Client: The target is an archaeal PadR family transcriptional regulator: MKRKPGRPKGSPIRQNIIEILYFMGEGYGYEIHKIYNELFDPVTQESIYYNLKRGVNNNEFILKEIKIEKGEFSWGQTAEKYIYVLGPQANARILNEIKEFFDTRRDKESLVHKS

The starting antibody Fv is: VH: QVQLVQSGAEVKKPGSSVKVSCKASGYTSSKNPTSWVRQAPGQGLEYLGYIVSTLDISNYNDKFKGRVTITADKSTSTAYMELSSLRSEDTAVYYCARKGSDSDDDSLSVWGQGTMVTVSS VL: DVVMTQSPLSLPVTLGQPASISCRSSQSLLDSDGDNKLYWFQQRPGQSPRRLIYKASNRDSGVPDRFSGSGSGTDFTLKISRVEAEDVGVYYCMQYLTLRATFGQGTKLEIK

A model of the two together, with the target as the first chain:
């Protein structure tokens, strides 16, 4: 993809989401947005959802499932989770910085569980 | 209880387009996908794709080479499947299908009655 | 995409006798929640498909108990303990690991 004047062909945000999902395995938009903003220059939630939509259209992402839960919300509200996975057109670069982020995150979750 | 009612049968010429509608009643959540499946005479079921209205996300079977477009109108609880550049092998019954509830156990539990599309010269 | 292979494709059965339909997938249908995302459908002549079995082994409401599903991973079976005349039709397995479903070729069940 070119970085010359004119519109770039790929979205840097969409590629960053690909890198994140490679290590997550699966995830939903809120979770992806949260992790994105920990790793990269912050973006809006709307930008994440726009890029997820474009990626599903391009088979870079696949919607795995939709989980609708009557969770802890009052007044009969439902919480839906739209679960995304990498699709066949995704080409993750497998960046060490992102790997280290996820390795550290897993270690913290393990220590909390043991505590 | 969810019911899906599809538009009526169509006879089309090669090269034209068809747009089939699928109206949901009862349970009408736009959060769940509406899927489209077709069946040529004497043949098996073939998945075309889906739309999730709340996300405005659709995805299609690559076999159709960009000829299929799936859309939805949330205000009328209606999904649409449009197939362009029709060929005789597109002659089939077209079905829509959805979840019958929000439960993970109800995937593709409700089907429309089917819409026969005949492509002939 | 996940390839689903049914066997046999044609199944003539004597009324009152058992029937068995095999379905294999090109990859495991066991998801992270421990569910096998394999579904069985019945299509009677001239009708829309009807779901019979969800998540490999669970009968839908209103489905007679002579229908049962079993299997895990890549190999699944639909059994009818005693075939009745109303069971004539085509049976499909389907995977739904993601929203991109795929179907088996179908098994046409006929009374001999």
């Amino acid at each position: 993809m070119k970085r010359k004047p004119g519109r770039p062909k790929g979205s840097p945000i969409r590629q960053n989401i690909i890198e994140i999902l490679y290590f997550m395995g699966e995830g939903y938009g809120y979770e992806i947005h949260k992790i994105y903003n920990e790793l990269f220059d912050p973006v809006t939630q709307e930008s994440i959802y726009y890029n997820l939509k474009r990626g599903v259209n391009n088979n870079e992402f696949i919607l795995k499932e939709i989980k609708i839960e009557k969770g802890e919300f009052s007044w009969g509200q439902t919480a839906e989770k739209y679960i995304y996975v990498l699709g066949p057109q995704a080409n993750a670069r497998i960046l060490n910085e992102i790997k280290e982020f996820f390795d550290t995150r897993r270690d913290k979750e393990s220590l909390v569980h043991k505590s | 209880q969810v019911q899906l009612v599809q538009s009526g049968a169509e006879v089309k010429k090669p090269g034209s387009s068809v747009k089939v509608s699928c109206k949901a009643s009862g349970y009408t959540s736009s959060k769940n996908p509406t899927s489209w499946v077709r069946q040529a005479p004497g043949q098996g079921l073939e998945y075309l794709g889906y739309i999730v209205s709340t996300l405005d996300i659709s995805n299609y079977n690559d076999k159709f080479k960009g000829r299929v477009t799936i859309t939805a109108d949330k205000s009328t609880s209606t999904a649409y499947m449009e197939l362009s550049s029709l060929r005789s092998e597109d002659t089939a019954v077209y079905y829509c299908a959805r979840k019958g509830s929000d439960s993970d156990d109800d995937s593709l539990s409700v089907w429309g009655q089917g819409t026969m599309v005949t492509v002939s010269s | 995409d996940v390839v689903m292979t049914q066997s046999p494709l044609s199944l003539p059965v004597t009324l009152g006798q058992p029937a068995s339909i095999s379905c294999r997938s090109s990859q495991s249908l066991l998801d992270s929640d421990g569910d096998n995302k394999l579904y069985w459908f019945q299509q009677r002549p001239g009708q829309s498909p009807r779901r019979l079995i969800y998540k490999a082994s669970n009968r839908d409401s209103g489905v007679p108990d002579r229908f049962s599903g079993s299997g895990s991973g890549t190999d699944f079976t639909l059994k009818i303990s005693r075939v009745e005349a109303e069971d004539v039709g085509v049976y499909y397995c389907m995977q739904y690991l993601t929203l991109r479903a795929t179907f088996g070729q179908g098994t046409k069940l006929e009374i001999k």

Consultant: All structures and binding outcomes here are computed predictions, not experimental measurements.

Client: Numbering each chain sequentially, the first variant is heavy-chain T54I + light-chain T98N. Thr54 grazes target Tyr82, and Thr98 rests against target Ile62 and Lys64. Is predicted binding better or worse?

Consultant: Better, so this becomes the incumbent, the design to build on. Both new residues keep the same partners, while a few contacts elsewhere disappear, including light-chain Lys37's salt bridge to target Glu65. The contacts do not explain the gain.

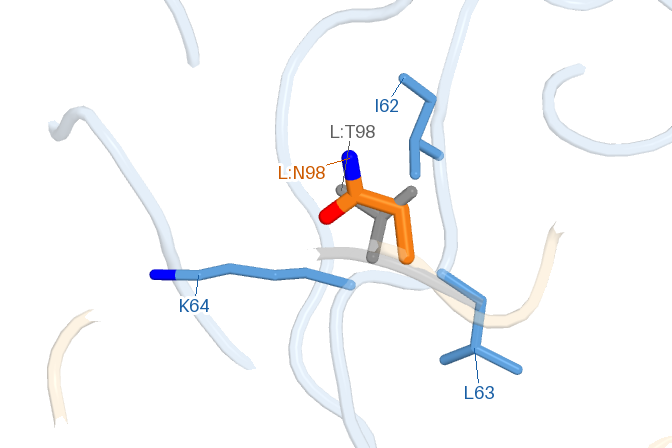
Light-chain T98N beside target Ile62, Leu63 and Lys64, with the old side chain gray, the new one orange and target residues blue. These views use one predicted model apiece and draw its polar contacts as dashes; the text follows the consensus of the predictions, so the two can differ.

Client: In heavy-chain V52Y + I57M, Val52 brushes target Leu63 and Tyr82, while Ile57 nestles against target Lys53, Val56 and Tyr84. Does the pair tend to improve or spoil binding?

Consultant: It is predicted to spoil it badly. No reliable bound arrangement emerges, so there are no contacts to read. The bulky ring or the longer, flexible methionine may fit poorly where compact branched side chains sit.

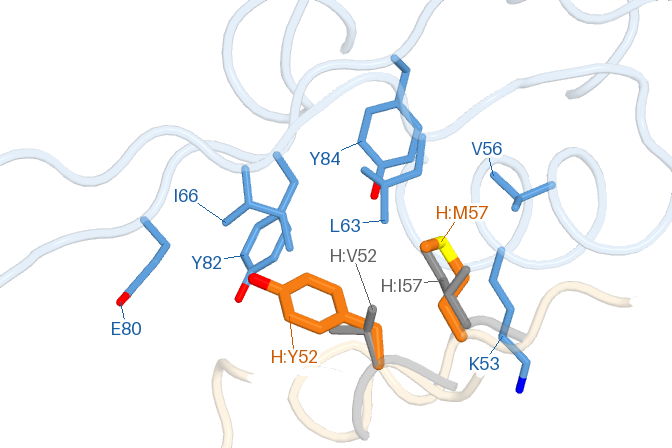
Heavy-chain V52Y + I57M overlaid on the incumbent's pose, near target Val56, Leu63, Tyr82 and Tyr84.

Client: Is heavy-chain V52I + D56Y favourable? Val52 lightly touches target Leu63 and Tyr82, and Asp56 forms a salt bridge with target Lys53.

Consultant: No, the prediction is strongly unfavourable, with no dependable pose. Tyrosine cannot supply the negative charge that pairs with the lysine, a plausible cause, though extra bulk at position 52 may contribute.

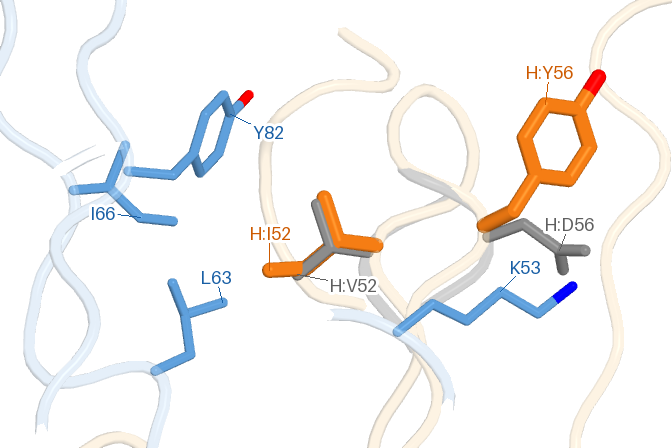
Heavy-chain V52I + D56Y overlaid on the incumbent's pose, near target Lys53, Leu63, Ile66 and Tyr82.

Client: Heavy-chain L55F + S58H replaces a leucine lying against target Tyr82 and a serine skimming target Val56 and Asn57. Better or worse than the incumbent?

Consultant: Far worse in the prediction, and the antibody cannot be placed with confidence. Two added rings may crowd this loop, CDR-H2, but their effects cannot be separated.

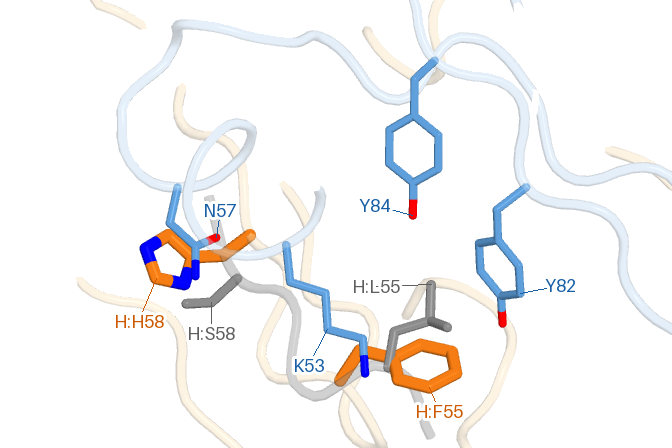
Heavy-chain L55F + S58H with target Lys53, Asn57, Tyr82 and Tyr84.

Client: Heavy-chain D104S + D106Y removes two CDR-H3 aspartates, neither in steady contact with the target. Should that help or hurt binding?

Consultant: It is expected to help, and both substitutions join the incumbent. Tyr106 lies against target Ile66 and Ile68, and heavy-chain Val52 settles onto target Tyr82, while Ser104 has no lasting partner. Covering those hydrophobic strand residues with a ring probably helps, although shedding negative charge could also matter.

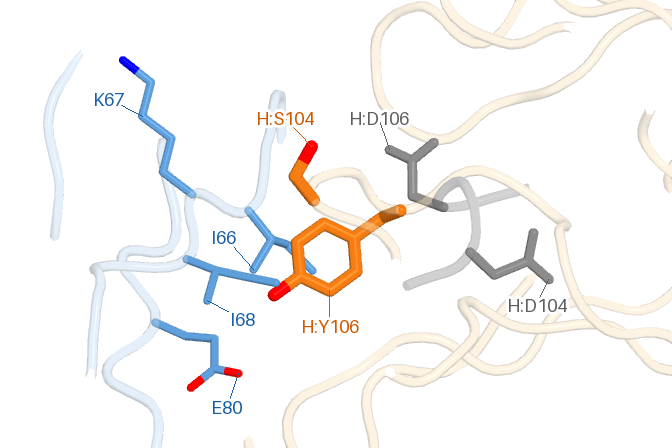
Heavy-chain D104S + D106Y with target Ile66, Lys67, Ile68 and Glu80.

Client: Is heavy-chain V52I + light-chain N98Y a favourable change? Val52 now contacts target Tyr82, and Asn98 contacts target Ile62.

Consultant: No, it is computed to be unfavourable. Ile52 stays on Tyr82, while Tyr98 shifts to target Lys64. Contacts appear elsewhere, including a hydrogen bond from light-chain Ser32 to target Lys67, so added contacts need not mean a better design. The cause is unclear.

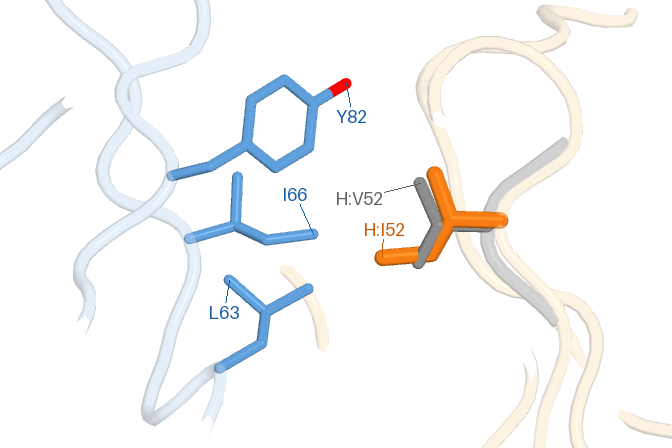
Heavy-chain V52I with target Leu63, Ile66 and Tyr82.

Client: In heavy-chain I57F + Y106G, Ile57 starts against target Lys53, Val56 and Tyr84, and Tyr106 against target Ile66 and Ile68. Does binding come out better or worse?

Consultant: Far worse, as modelled, without a trustworthy pose. Glycine removes the ring covering the two isoleucines, and phenylalanine may be too broad for position 57. Either could be responsible.

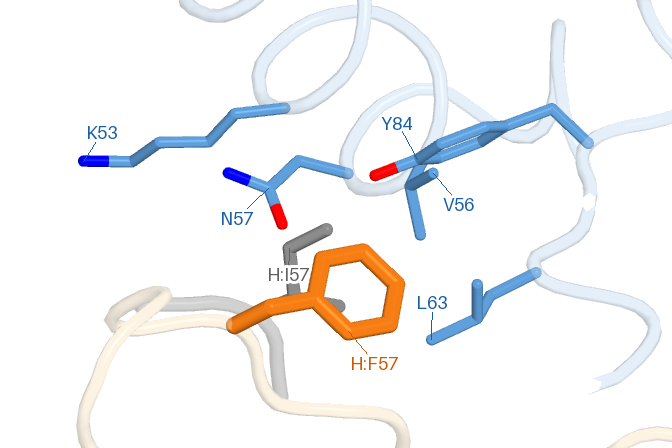
Heavy-chain I57F overlaid on the incumbent's pose, near target Lys53, Val56 and Tyr84.

Client: Does heavy-chain K31S + Y106F improve or spoil binding? Lys31 makes a salt bridge to target Glu80, a hydrogen bond to target Thr78's backbone, and another from its own backbone to target Tyr82. Tyr106 covers target Ile66 and Ile68.

Consultant: It spoils predicted binding. Ser31 hydrogen-bonds to Glu80 and keeps the Tyr82 bond, but loses the salt bridge and the Thr78 bond. Phe106 still covers both isoleucines. The cost may lie in the lysine's lost interactions or the tyrosine's missing hydroxyl.

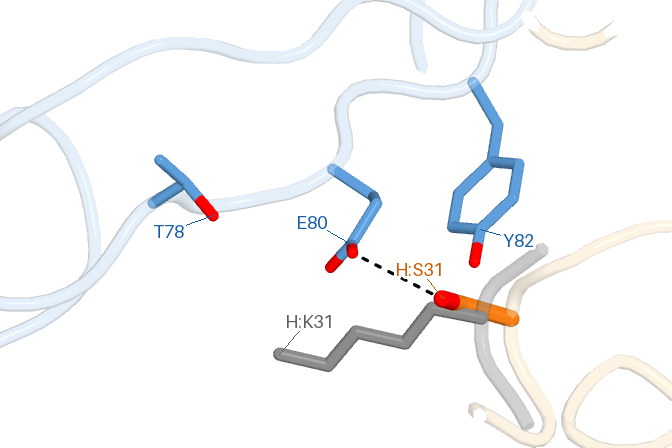
Heavy-chain K31S with target Thr78, Glu80 and Tyr82.

Client: Heavy-chain L55V + S101Y changes the leucine on target Tyr82 and a serine with no stable target contact. Is that favourable?

Consultant: No, unfavourable by prediction. Val55 still reaches Tyr82, and Tyr101 finds no steady partner. Nearby, heavy-chain Ile57 trades target Lys53 for Leu63, and heavy-chain Val52 gains target Ile66. The shorter valine may reseat the loop, though Tyr101 could share the blame.

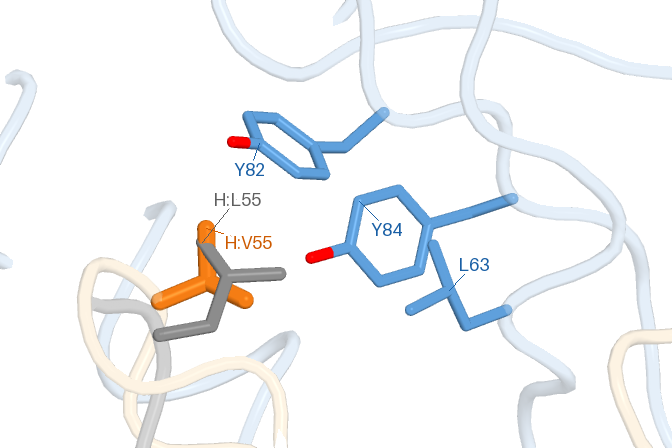
Heavy-chain L55V with target Leu63, Tyr82 and Tyr84.

Client: In heavy-chain Y27S + light-chain N98M, Tyr27 has no consistent target contact, and Asn98 leans on target Ile62. Better or worse?

Consultant: Neither; predicted binding looks about equal, so the incumbent stays. Ser27 remains unengaged, and Met98 moves to target Lys64. Polar contacts form elsewhere, including heavy-chain Asn32 with target Glu80, without evident net benefit.

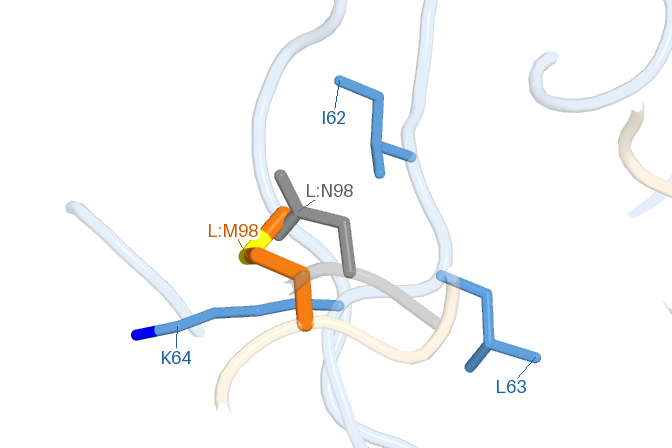
Light-chain N98M with target Ile62, Leu63 and Lys64.

Client: Does heavy-chain I57V + S58R tend to improve or spoil binding? Ile57 meets target Lys53, Val56 and Tyr84, while Ser58 just reaches target Asn57.

Consultant: It seems to do neither in the prediction, and is not kept. Val57 holds Lys53 and Val56 but loses Tyr84, and Arg58 only brushes Val56 and Asn57. A smaller branched side chain apparently preserves enough of the fit against this helix.

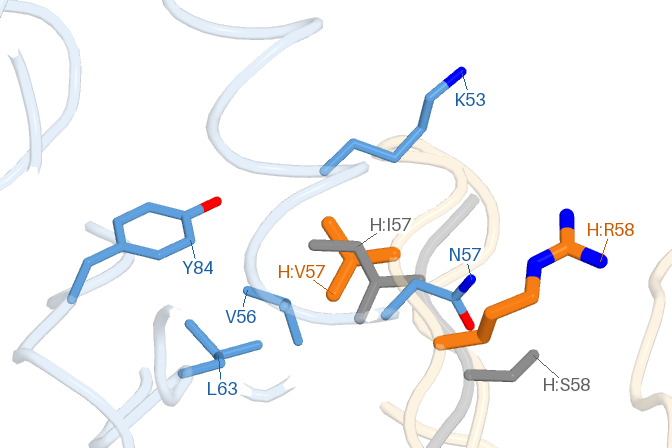
Heavy-chain I57V + S58R with target Lys53, Val56, Asn57 and Tyr84.

Client: Heavy-chain K31I + Y106D replaces the lysine bonded to target Thr78, Glu80 and Tyr82, and the tyrosine over target Ile66 and Ile68. Is it favourable?

Consultant: No, it is predicted to be very unfavourable, and no convincing complex forms. Isoleucine's side chain cannot bond to Glu80, while aspartate returns a negative charge near that glutamate and the hydrophobic patch. Both could hurt.

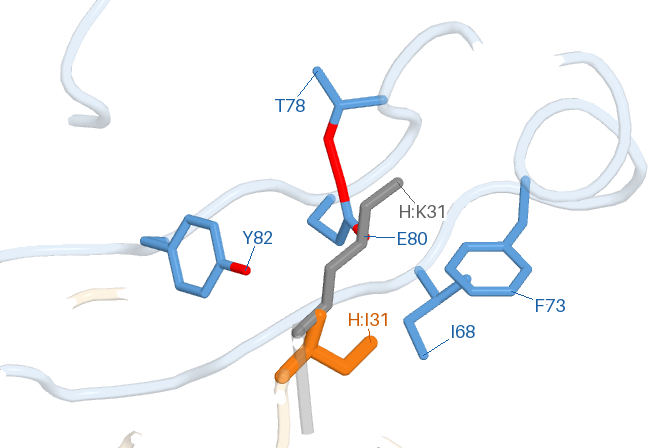
Heavy-chain K31I with target Ile68, Phe73, Thr78, Glu80 and Tyr82.

Client: In heavy-chain L55N + light-chain L99F, Leu55 sits on target Tyr82, and Leu99 on target Leu63 and Ile66. Is binding better or worse?

Consultant: Much worse, as computed, with the pose left uncertain. Asparagine is probably a poor replacement for a hydrophobic contact, and the rigid phenylalanine may not fit the other leucine's space.

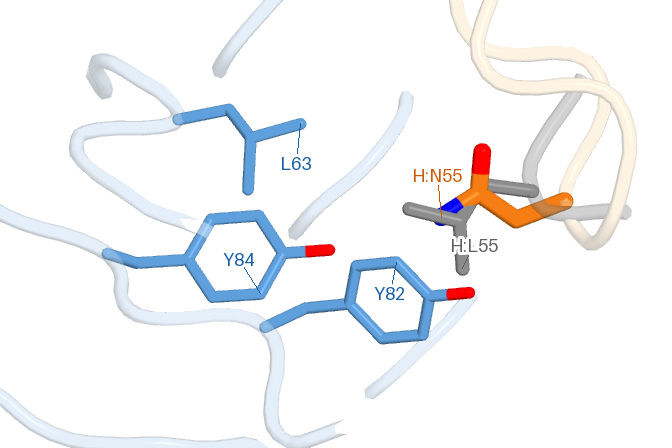
Heavy-chain L55N overlaid on the incumbent's pose, near target Leu63, Tyr82 and Tyr84.

Client: Would heavy-chain K31S + P33Y help or harm binding? Lys31 engages target Thr78, Glu80 and Tyr82, and Pro33 touches target Ile66.

Consultant: Modelled binding is about the same, so the incumbent stands. Ser31 merely grazes Glu80, and Tyr33 keeps the Ile66 contact. Heavy-chain Ile54 and Leu55 gain target Tyr82 and Tyr49 respectively, and light-chain Lys37 pairs with target Glu65. These gains may offset the lysine's lost bonds.

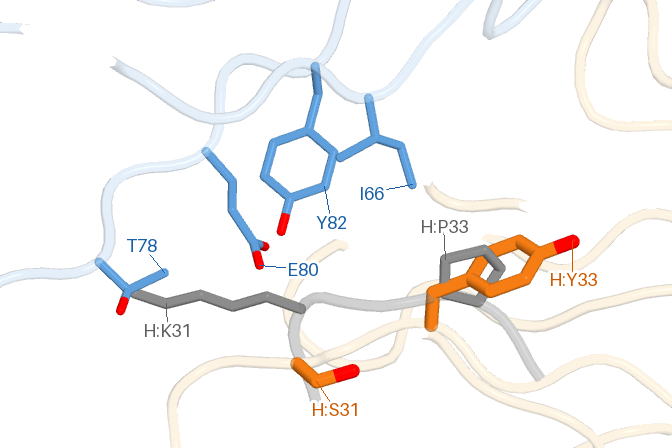
Heavy-chain K31S + P33Y with target Ile66, Thr78, Glu80 and Tyr82.

Client: Is heavy-chain Y27H + Y50F favourable? Tyr27 lacks a steady target partner, and Tyr50 makes only glancing contact with target Leu63.

Consultant: No, predicted binding weakens. His27 stays unengaged and Phe50 closes onto Leu63. Light-chain Leu99 gains target Lys64 and Glu65, while light-chain Asn98 leaves target Ile62. Losing Tyr50's hydroxyl might shift the neighbouring light-chain loop, but the contacts give no clear explanation.

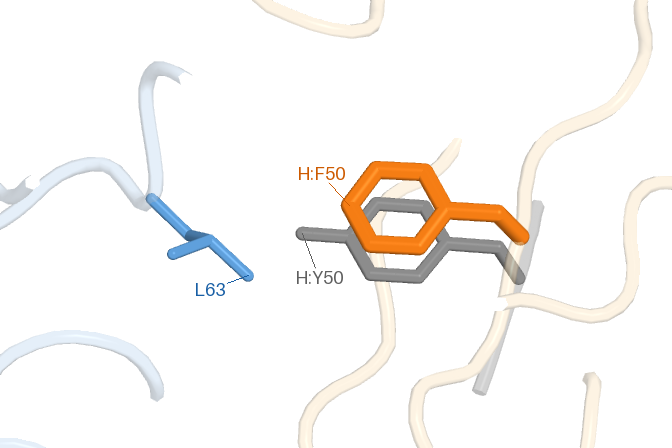
Heavy-chain Y50F with target Leu63.

Client: Heavy-chain Y27N + S58V changes that same unengaged tyrosine and the serine skimming target Asn57. Better or worse than the incumbent?

Consultant: Neither; computed binding is about level, and the variant is set aside. Asn27 has no steady partner, Val58 hydrogen-bonds to target Asn57, and heavy-chain Val52 loses its packing against target Tyr82. The new bond uses Val58's backbone, so its side chain may matter little.

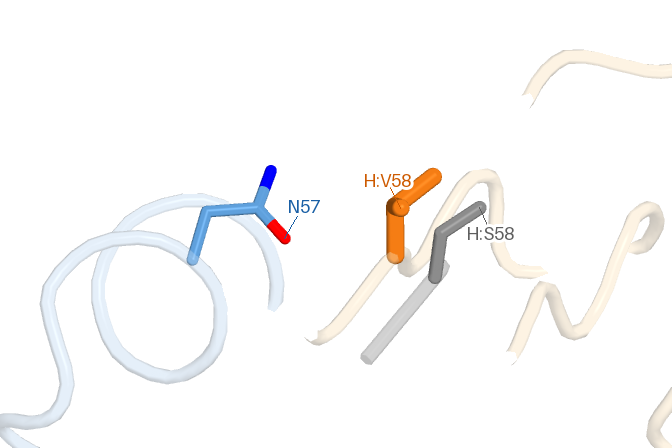
Heavy-chain S58V with target Asn57.

Client: In heavy-chain K31S + P33L, Lys31 again starts bonded to target Thr78, Glu80 and Tyr82, with Pro33 on target Ile66. Does this improve or spoil binding?

Consultant: It improves predicted binding, and both substitutions are kept. Ser31 hydrogen-bonds through its backbone to Glu80, and Leu33 lies against Ile66. Heavy-chain Ile54 gains packing against target Tyr82, and heavy-chain Tyr106 against target Glu80. Since K31S + P33Y only ties, leucine appears to suit position 33 better than tyrosine, perhaps fitting Ile66 more snugly. Whether Ser31 itself helps is unresolved.

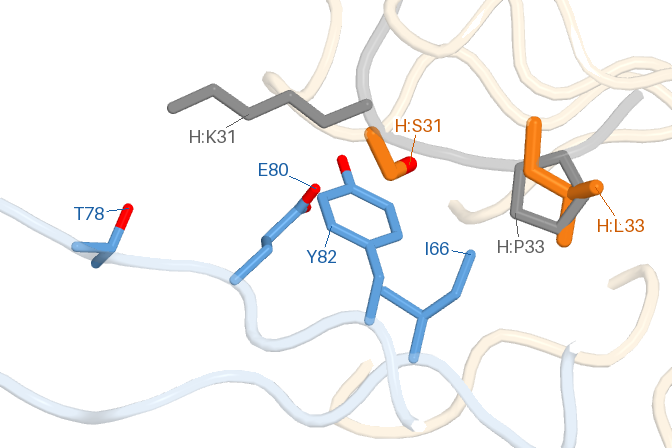
Heavy-chain K31S + P33L with target Ile66, Thr78, Glu80 and Tyr82.

Client: Which design is best overall?

Consultant: The one carrying heavy-chain K31S + P33L + T54I + D104S + D106Y and light-chain T98N. It is predicted to bind far better than the start, with moderate confidence in the modelled interface. Its sequence is: VH: QVQLVQSGAEVKKPGSSVKVSCKASGYTSSSNLTSWVRQAPGQGLEYLGYIVSILDISNYNDKFKGRVTITADKSTSTAYMELSSLRSEDTAVYYCARKGSDSSDYSLSVWGQGTMVTVSS VL: DVVMTQSPLSLPVTLGQPASISCRSSQSLLDSDGDNKLYWFQQRPGQSPRRLIYKASNRDSGVPDRFSGSGSGTDFTLKISRVEAEDVGVYYCMQYLNLRATFGQGTKLEIK

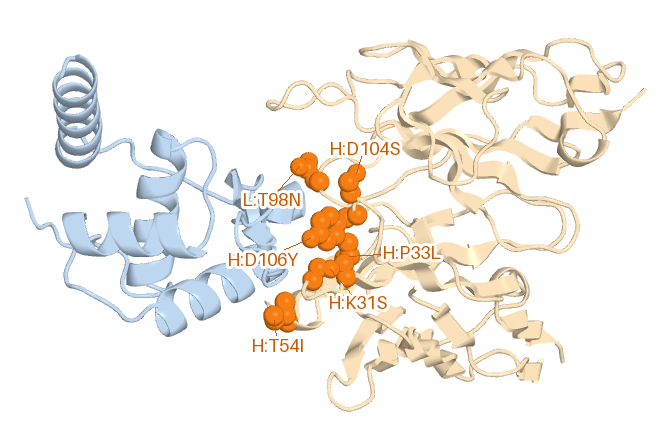
The whole final complex, with the target pale blue, the binder pale orange and side chains that differ from the start as orange spheres.

Client: What does this target want from a binder?

Consultant: The predictions favour hydrophobic cover over its strands: heavy-chain Leu33 on target Ile66, heavy-chain Tyr106 across target Ile66 and Ile68, and light-chain Leu99 on target Leu63 and Ile66. Aliphatic heavy-chain Val52, Ile54 and Leu55 gather around target Tyr82, while a branched isoleucine or valine at heavy-chain 57 meets the target helix at Lys53 and Val56.

They also favour polar partners around that patch. Heavy-chain Asp56 pairs with target Lys53, light-chain Asp33 and Lys37 pair with target Lys67 and Glu65 respectively, and heavy-chain Ser31 and Tyr106 hydrogen-bond to target Glu80.

They argue against aromatic substitutions at heavy-chain 52, 55, 56 and 57, a shorter or polar residue at 55, and removing the ring at 106. Because every variant pairs two substitutions, these preferences for individual positions remain inferences.